Side-chain replacements in a nanobody against molbindin

The target was molbindin, a bacterial molybdate/tungstate-binding protein.

Target sequence: MNISARNLLSGKVTTVRKGAINSEVELSLDGGETIAAVITNASLEEMGIKEGMEAFALVKAPLVIIAKGNTGLKFSARNVLQGTVKKIAQGSVNAEISIQLQGSGIITSIITKGSVAAMALQEGDQVSAIFKASSVILAVKA

Starting nanobody, numbered sequentially rather than by antibody convention: DVQLQESGGGLVQAGGSLRLSCAASGSISDFRYLGWWRQAPGKEREFVARISTDGRPYLADSVKGRFTISIDSAENTLALQMNRLKPEDTAVYYCFALDSYTYWGQGTQVTVSS

Co-folded model of the target and the binder:
Amino acid sequence: MNISARNLLSGKVTTVRKGAINSEVELSLDGGETIAAVITNASLEEMGIKEGMEAFALVKAPLVIIAKGNTGLKFSARNVLQGTVKKIAQGSVNAEISIQLQGSGIITSIITKGSVAAMALQEGDQVSAIFKASSVILAVKA
Amino acid sequence: DVQLQESGGGLVQAGGSLRLSCAASGSISDFRYLGWWRQAPGKEREFVARISTDGRPYLADSVKGRFTISIDSAENTLALQMNRLKPEDTAVYYCFALDSYTYWGQGTQVTVSS
Repeated sequence: MNISARNLLSGKVTTVRKGAINSEVELSLDGGETIAAVITNASLEEMGIKEGMEAFALVKAPLVIIAKGNTGLKFSARNVLQGTVKKIAQGSVNAEISIQLQGSGIITSIITKGSVAAMALQEGDQVSAIFKASSVILAVKA
Repeated sequence: DVQLQESGGGLVQAGGSLRLSCAASGSISDFRYLGWWRQAPGKEREFVARISTDGRPYLADSVKGRFTISIDSAENTLALQMNRLKPEDTAVYYCFALDSYTYWGQGTQVTVSS
């Protein structure tokens, strides 16, 4: 797929909650994970998004926050996906973290090397991938 | 700190039914999702079903039409009604509750004999 976003996750639309200007759309992934996206009502109508459709969630890797273990915090971000660190690819300043979700999905985060060290993050760690519903771009087949 | 405890597992003949329950130490209405996973011997964990706190269920294709997930707010419990059980449904069943962190139960054994 010729798209620069590191995360492209396929799922089924299971909930559409229409608001006054924006709508929240929930996708279900094959492992039962839920991704919420907030899009304009205009986009919802133009794309023809309805429950039961296949759709894709796109998220830029730098917008994905990693939390290790139970932080004791509640997050306003709608998306909190549990997973296991599969790979840590170190660069000069940043590291690319691949997180295996409960199903087949993999989500990628980009964080600083300092964060990797401070968190003592390593392969096999149980983590949460955290990102805002407004940071999710939905795509459907044309 | 949330504690989850499953009950209702056991041995059942193929074609039979079981009802699993999951009791939570905190209010289940405080979670975004509640659900069930299972793990059969020698296999990876498999998603079974989840339900959002507004009552919207989602079931894996392998159990659609046979299993029903529900919340009983008065009893503060999550339930999984399992009908027309097959030997391949044999597994340890774990309930989970999700908010900003996922809490897991200890598991309950379901064995379906042919």

All structures and binding outcomes here were computed, and none was measured.

The first variant, Y58Q/Y101Q, came out far behind the starting design in the prediction. The binder's Y58, in CDR2, had rested against target T14 and S28, and its Y101, in CDR3, against target G69 and N70. With glutamines in place of both rings, the nanobody could not be placed reliably. Lost aromatic packing was a plausible cause, though neither replacement could be singled out. The starting design remained the baseline.

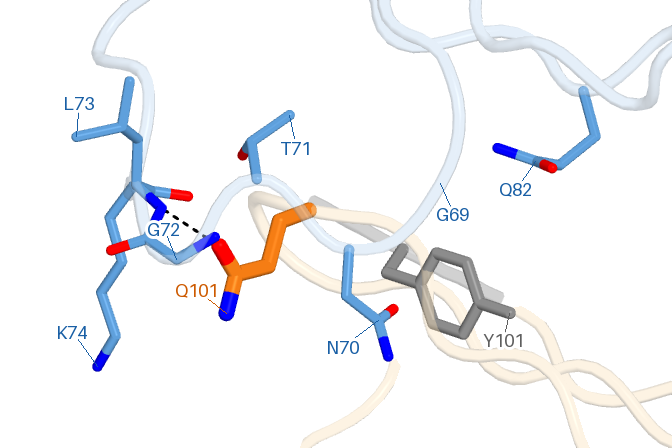
Y101Q near target G69, N70 and Q82, with the old side chain in gray, the new one in orange and target residues in blue. Each close-up shows one of several predicted models, with close polar atoms joined by dashes; the discussion ignores those that don't recur across predictions.

Y101W improved predicted binding and became the baseline. Tryptophan kept the tyrosine's contacts with target G69 and N70 and also reached Q82 and Q126. Elsewhere, the binder's Y33 switched its hydrogen bond from target E26 to T34, and its S100 lost one to the backbone of target F75. The larger ring probably helped by covering more of the target's surface.

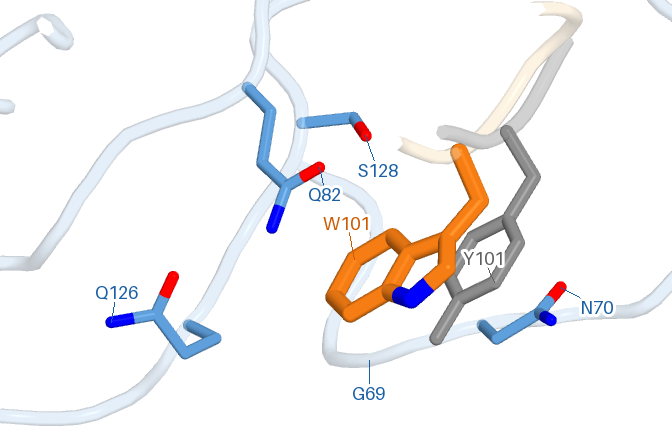
Y101W among target G69, N70, Q82 and Q126.

D99E/T102I, both in CDR3, gave a better predicted binder and was carried forward. D99 had formed a salt bridge with target K74 at the start but had no stable partner in the baseline, and E99 only grazed that lysine. Isoleucine exchanged the threonine's hydrogen bonds to target Q82 for packing, while the binder's S100 backbone took up a bond to Q82 and its Y33 regained target E26. Either replacement, or both, could have supplied the gain.

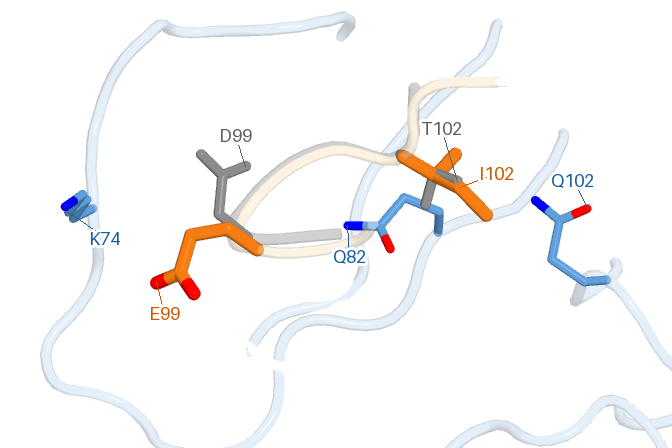
D99E/T102I with target K74, Q82 and Q102.

Y103N lowered predicted affinity and was dropped. This CDR3 tyrosine had made a hydrogen bond to target N70, whereas asparagine found no lasting contact. Asparagine can form hydrogen bonds too, but it was probably too short to span the gap.

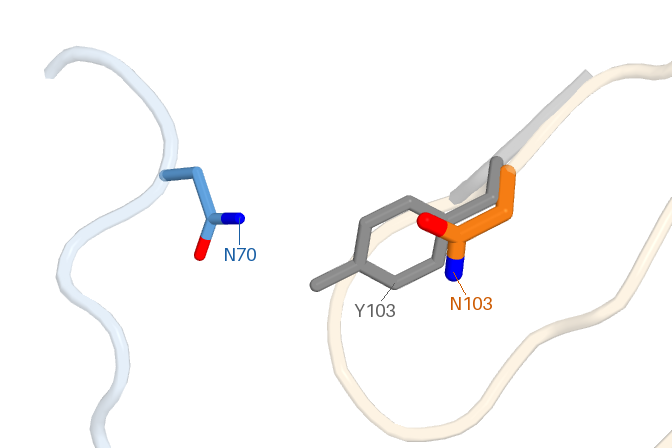
Y103N beside target N70.

With Y58E, predicted binding was greatly reduced, and the baseline stood. The tyrosine had lain across target T14, S28 and G32, and the variant had no dependable binding orientation. Small, uncharged residues like these offer a ring somewhere to rest, but probably could not repay the cost of stripping water from a carboxylate.

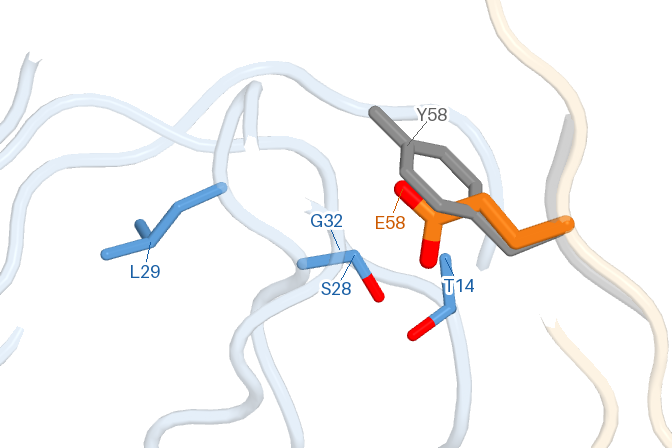
Y58E, laid onto the earlier design's pose, near target T14, S28 and G32.

Y33L/E99N was a much poorer predicted binder and was set aside. The binder's Y33, in CDR1, had hydrogen-bonded to target E26 and T34 and leaned on T34, while its E99 had only skimmed target K74. Leucine cannot make those side-chain bonds, but no trustworthy complex emerged to inspect, and the effects of the two replacements could not be separated.

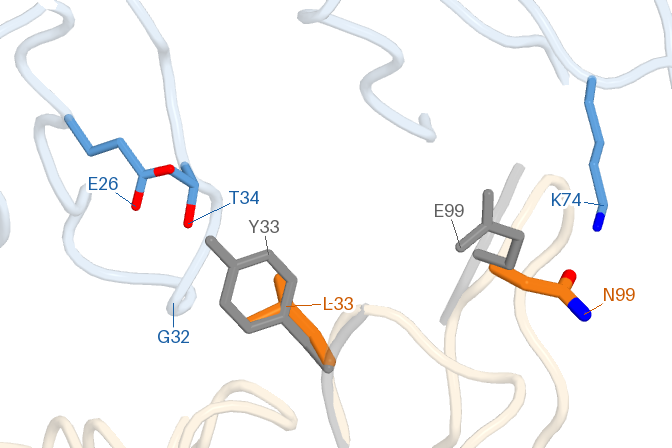
Y33L/E99N, superimposed on the earlier design's pose, with target E26, T34 and K74.

Y33D left predicted binding essentially unchanged, so the baseline kept its tyrosine. Aspartate gave up the hydrogen bonds to target E26 and T34 and made only glancing contact with T34. The ring and its bonds therefore seemed dispensable, and their loss alone was unlikely to explain the previous variant.

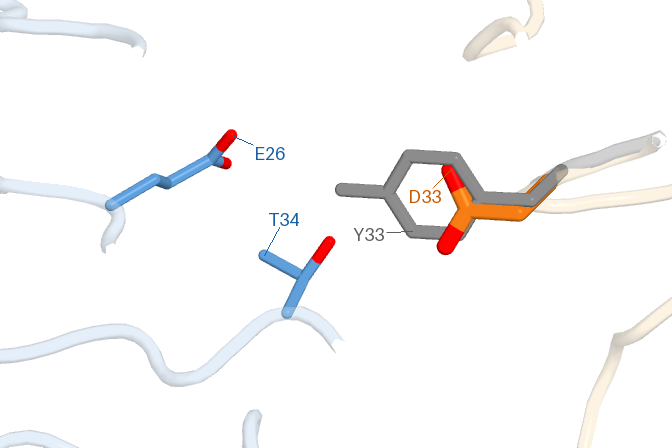
Y33D next to target E26 and T34.

R56W fell far behind in the prediction and was not kept. In CDR2, the arginine had formed a salt bridge with target E51 and had both touched and hydrogen-bonded to T15, despite the nearby positive charge of target R17. Tryptophan retained only the packing against T15. Losing the charge pair probably mattered, and new bonds from the binder's R32 to the target backbone at F75 and A77 did not compensate.

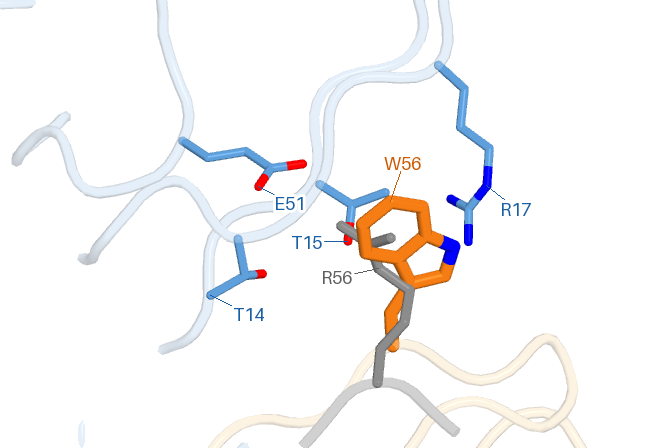
R56W with target T15, R17 and E51.

Predicted affinity was lower with I102L, and isoleucine stayed. Leucine still sat against target Q82, added contact with target Q102, and bonded through its backbone to Q82 as the binder's S100 let go. These contacts did not explain the loss, although a preference for isoleucine's branching close to the backbone was one possibility.

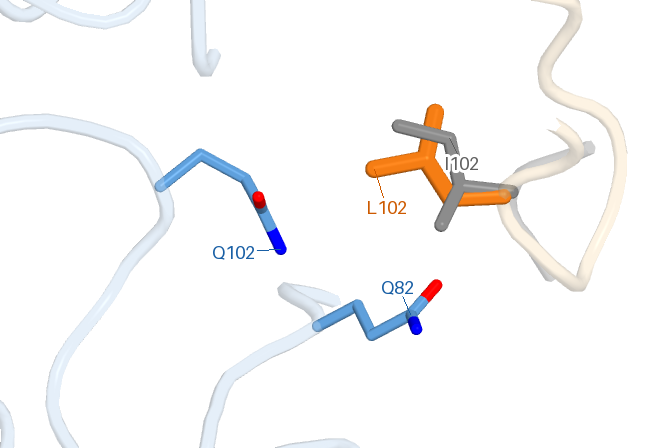
I102L alongside target Q82 and Q102.

L98Q came out ahead in the prediction and became the baseline. This CDR3 leucine had pressed against target Q82, while glutamine merely brushed V80. The binder's I102 gained a backbone hydrogen bond to Q82 and contact with target Q102, and its S100 and Y33 lost their bonds to target Q82 and E26, respectively. The same gains at I102 had accompanied Y103N, so the contacts offered no clear explanation. A polar side chain may simply have suited this part of the loop.

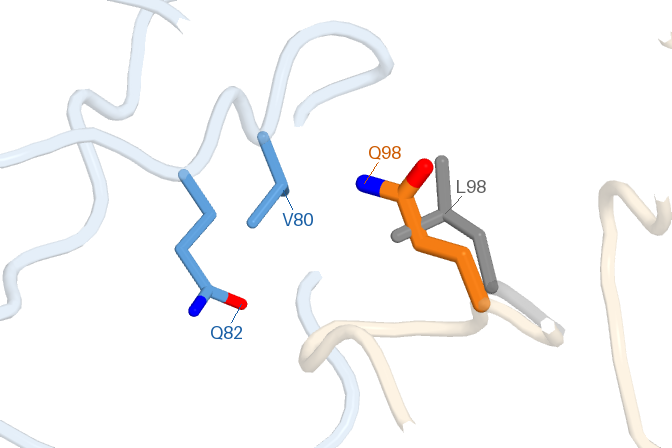
L98Q near target V80 and Q82.

Y58W reduced predicted binding and was discarded. Tryptophan still covered target T14 and S28 but lost the tyrosine's contact with G32. The enlargement that had helped at binder position 101 apparently fitted this patch less well, suggesting that the shape of the ring mattered.

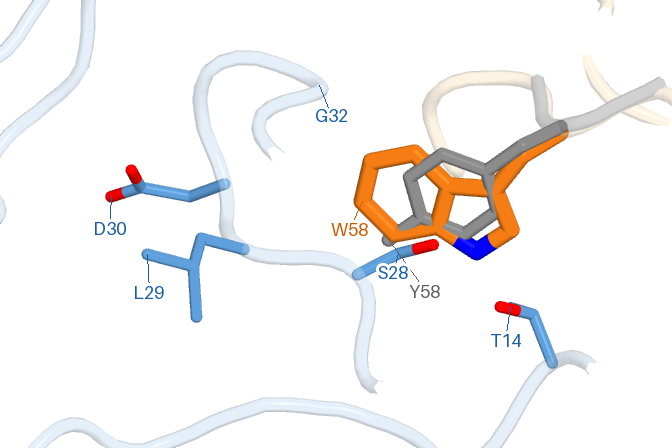
Y58W with target T14, S28 and G32.

Y58V/Y103H was a poorer predicted binder, leaving the baseline in place. Valine touched target T14 and S28 but missed G32, and histidine scarcely reached target N70, where tyrosine had made a hydrogen bond. The binder's Y33 also lost its bond to target T34. Both new side chains were shorter, and either could have contributed.

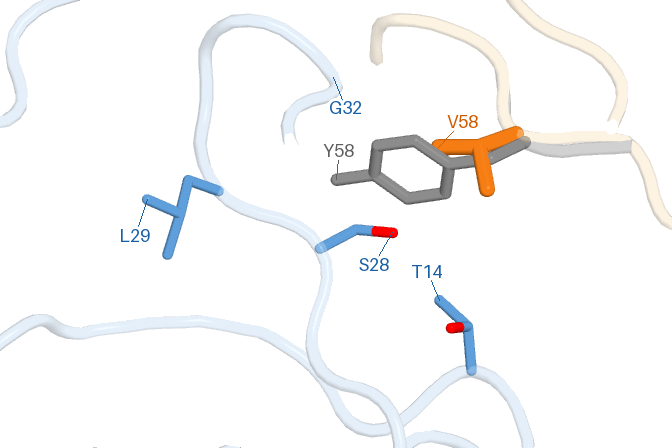
Y58V beside target T14, S28 and G32.

For R56E/Y58I, predicted affinity was much lower, and neither replacement was retained. Glutamate lost the salt bridge to target E51 and hardly met T15, while isoleucine kept only target T14. The binder's Y33 also came away from target T34, and its R50 lost a bond to target S28. Charge reversal near E51 and the missing ring were both plausible causes of this wider loosening.

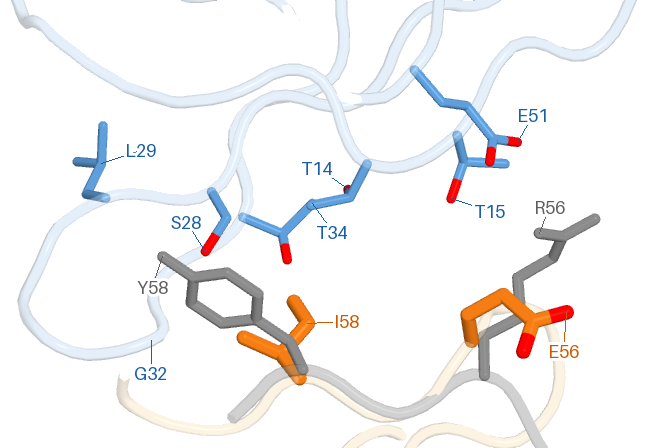
R56E/Y58I among target T14, T15, S28 and E51.

R56K/I102Q sharply reduced predicted binding, so the baseline held. Lysine preserved the salt bridge to target E51 and bonded to the T14 backbone, but no longer lay against T15. Glutamine traded isoleucine's packing against target Q82 and Q102 for a hydrogen bond to the latter. The binder's R32 and Q98 gained bonds to the target backbone as well. Added hydrogen bonds apparently could not make up for lost packing, though which site mattered more was unresolved.

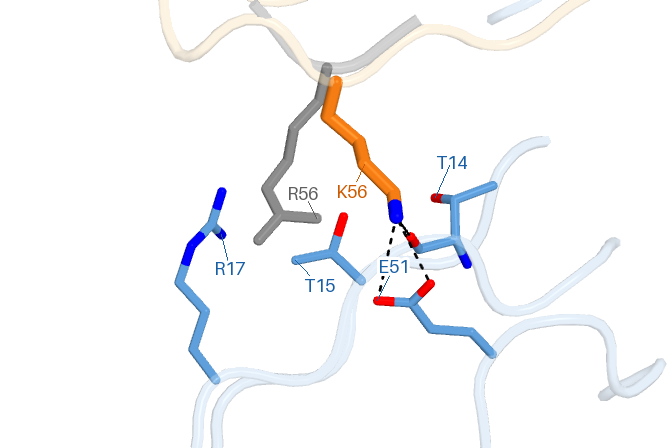
R56K near target T14, T15 and E51.

R50N made a far poorer predicted binder and was rejected. This CDR2 arginine had hydrogen-bonded to target S28, T34 and the backbone of G32, and with asparagine the nanobody's placement became uncertain. Arginine's long arm and broad, hydrogen-donating tip probably tied these neighbouring stretches of the target to the binder in a way a short amide could not.

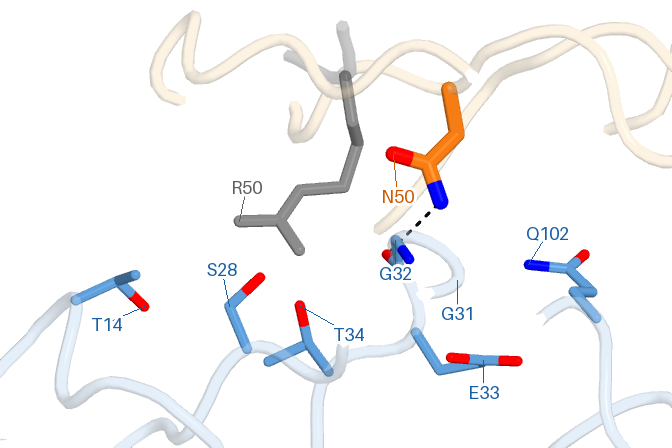
R50N with target S28, G32 and T34.

R32Y lowered predicted affinity greatly and was not adopted. In CDR1, the arginine had bonded to the backbone of target R78, even with their positive charges close together. Tyrosine removed that repulsion but found no consistent partner, suggesting that the backbone bond was worth more than the charge penalty.

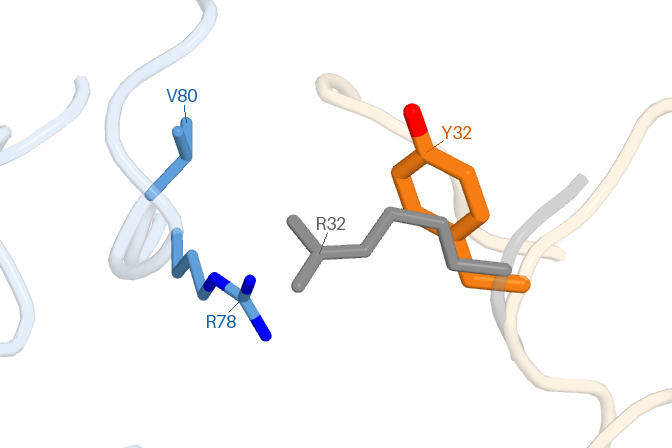
R32Y next to target R78 and V80.

D54T/W101H came out far behind in the prediction and was left out. The binder's D54, in CDR2, had formed a salt bridge with target R17, and its W101 had spread over target G69, N70, Q82 and Q126. No convincing complex was found for the variant. The lost charge, the smaller ring or both could have been responsible.

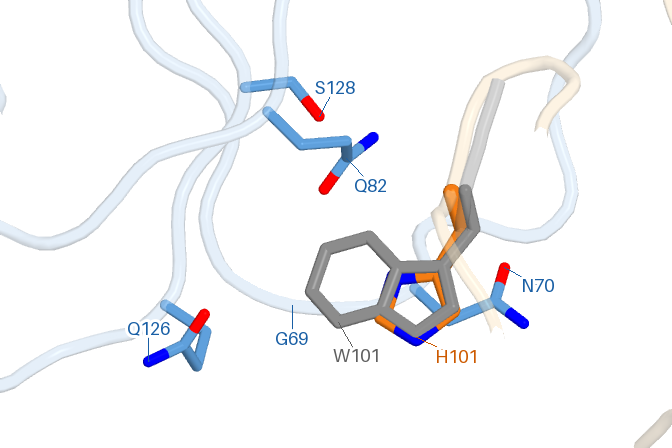
W101H among target G69, N70, Q82 and Q126.

The best design overall therefore carried L98Q/D99E/Y101W/T102I, all in CDR3. It was a far better predicted binder than the starting nanobody, with an interface modelled at moderate confidence.

Final sequence: DVQLQESGGGLVQAGGSLRLSCAASGSISDFRYLGWWRQAPGKEREFVARISTDGRPYLADSVKGRFTISIDSAENTLALQMNRLKPEDTAVYYCFAQESWIYWGQGTQVTVSS

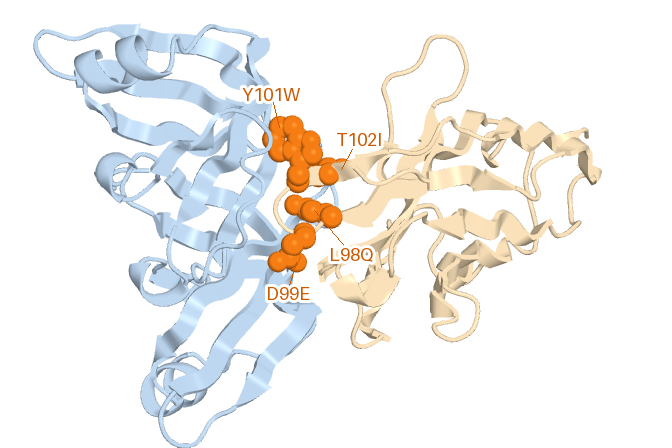
The whole final complex, with the target in pale blue, the binder in pale orange and side chains that differ from the start as orange spheres.

So what did molbindin want from a binder? In CDR2, the predictions favored the original side chains: arginine at 50 to bond with target S28, G32 and T34, arginine at 56 to pair with target E51 and lie along T15, and tyrosine at 58 to cover target T14, S28 and G32. Aspartate at 54 paired with target R17, although its contribution was never isolated. In CDR1 they favored arginine at 32, bonded to the backbone of target R78, while position 33 tolerated aspartate. The framework's W37 and F47 rested near target G31 and were never varied.

In CDR3, the predictions favored a broad tryptophan at 101 reaching target Q82 and Q126, isoleucine over leucine at 102, a tyrosine at 103 long enough to bond with target N70, and glutamine over leucine at 98. Glutamate at 99 came along with I102 and had no separate evidence in its favor. They argued against shortening the binder's R50 or Y103, exchanging its R32 or R56 for the aromatic residues tried, and putting a negative charge or a bulkier ring at 58. They also cautioned against trading close packing for extra hydrogen bonds, since a longer list of contacts did not reliably mean higher predicted affinity.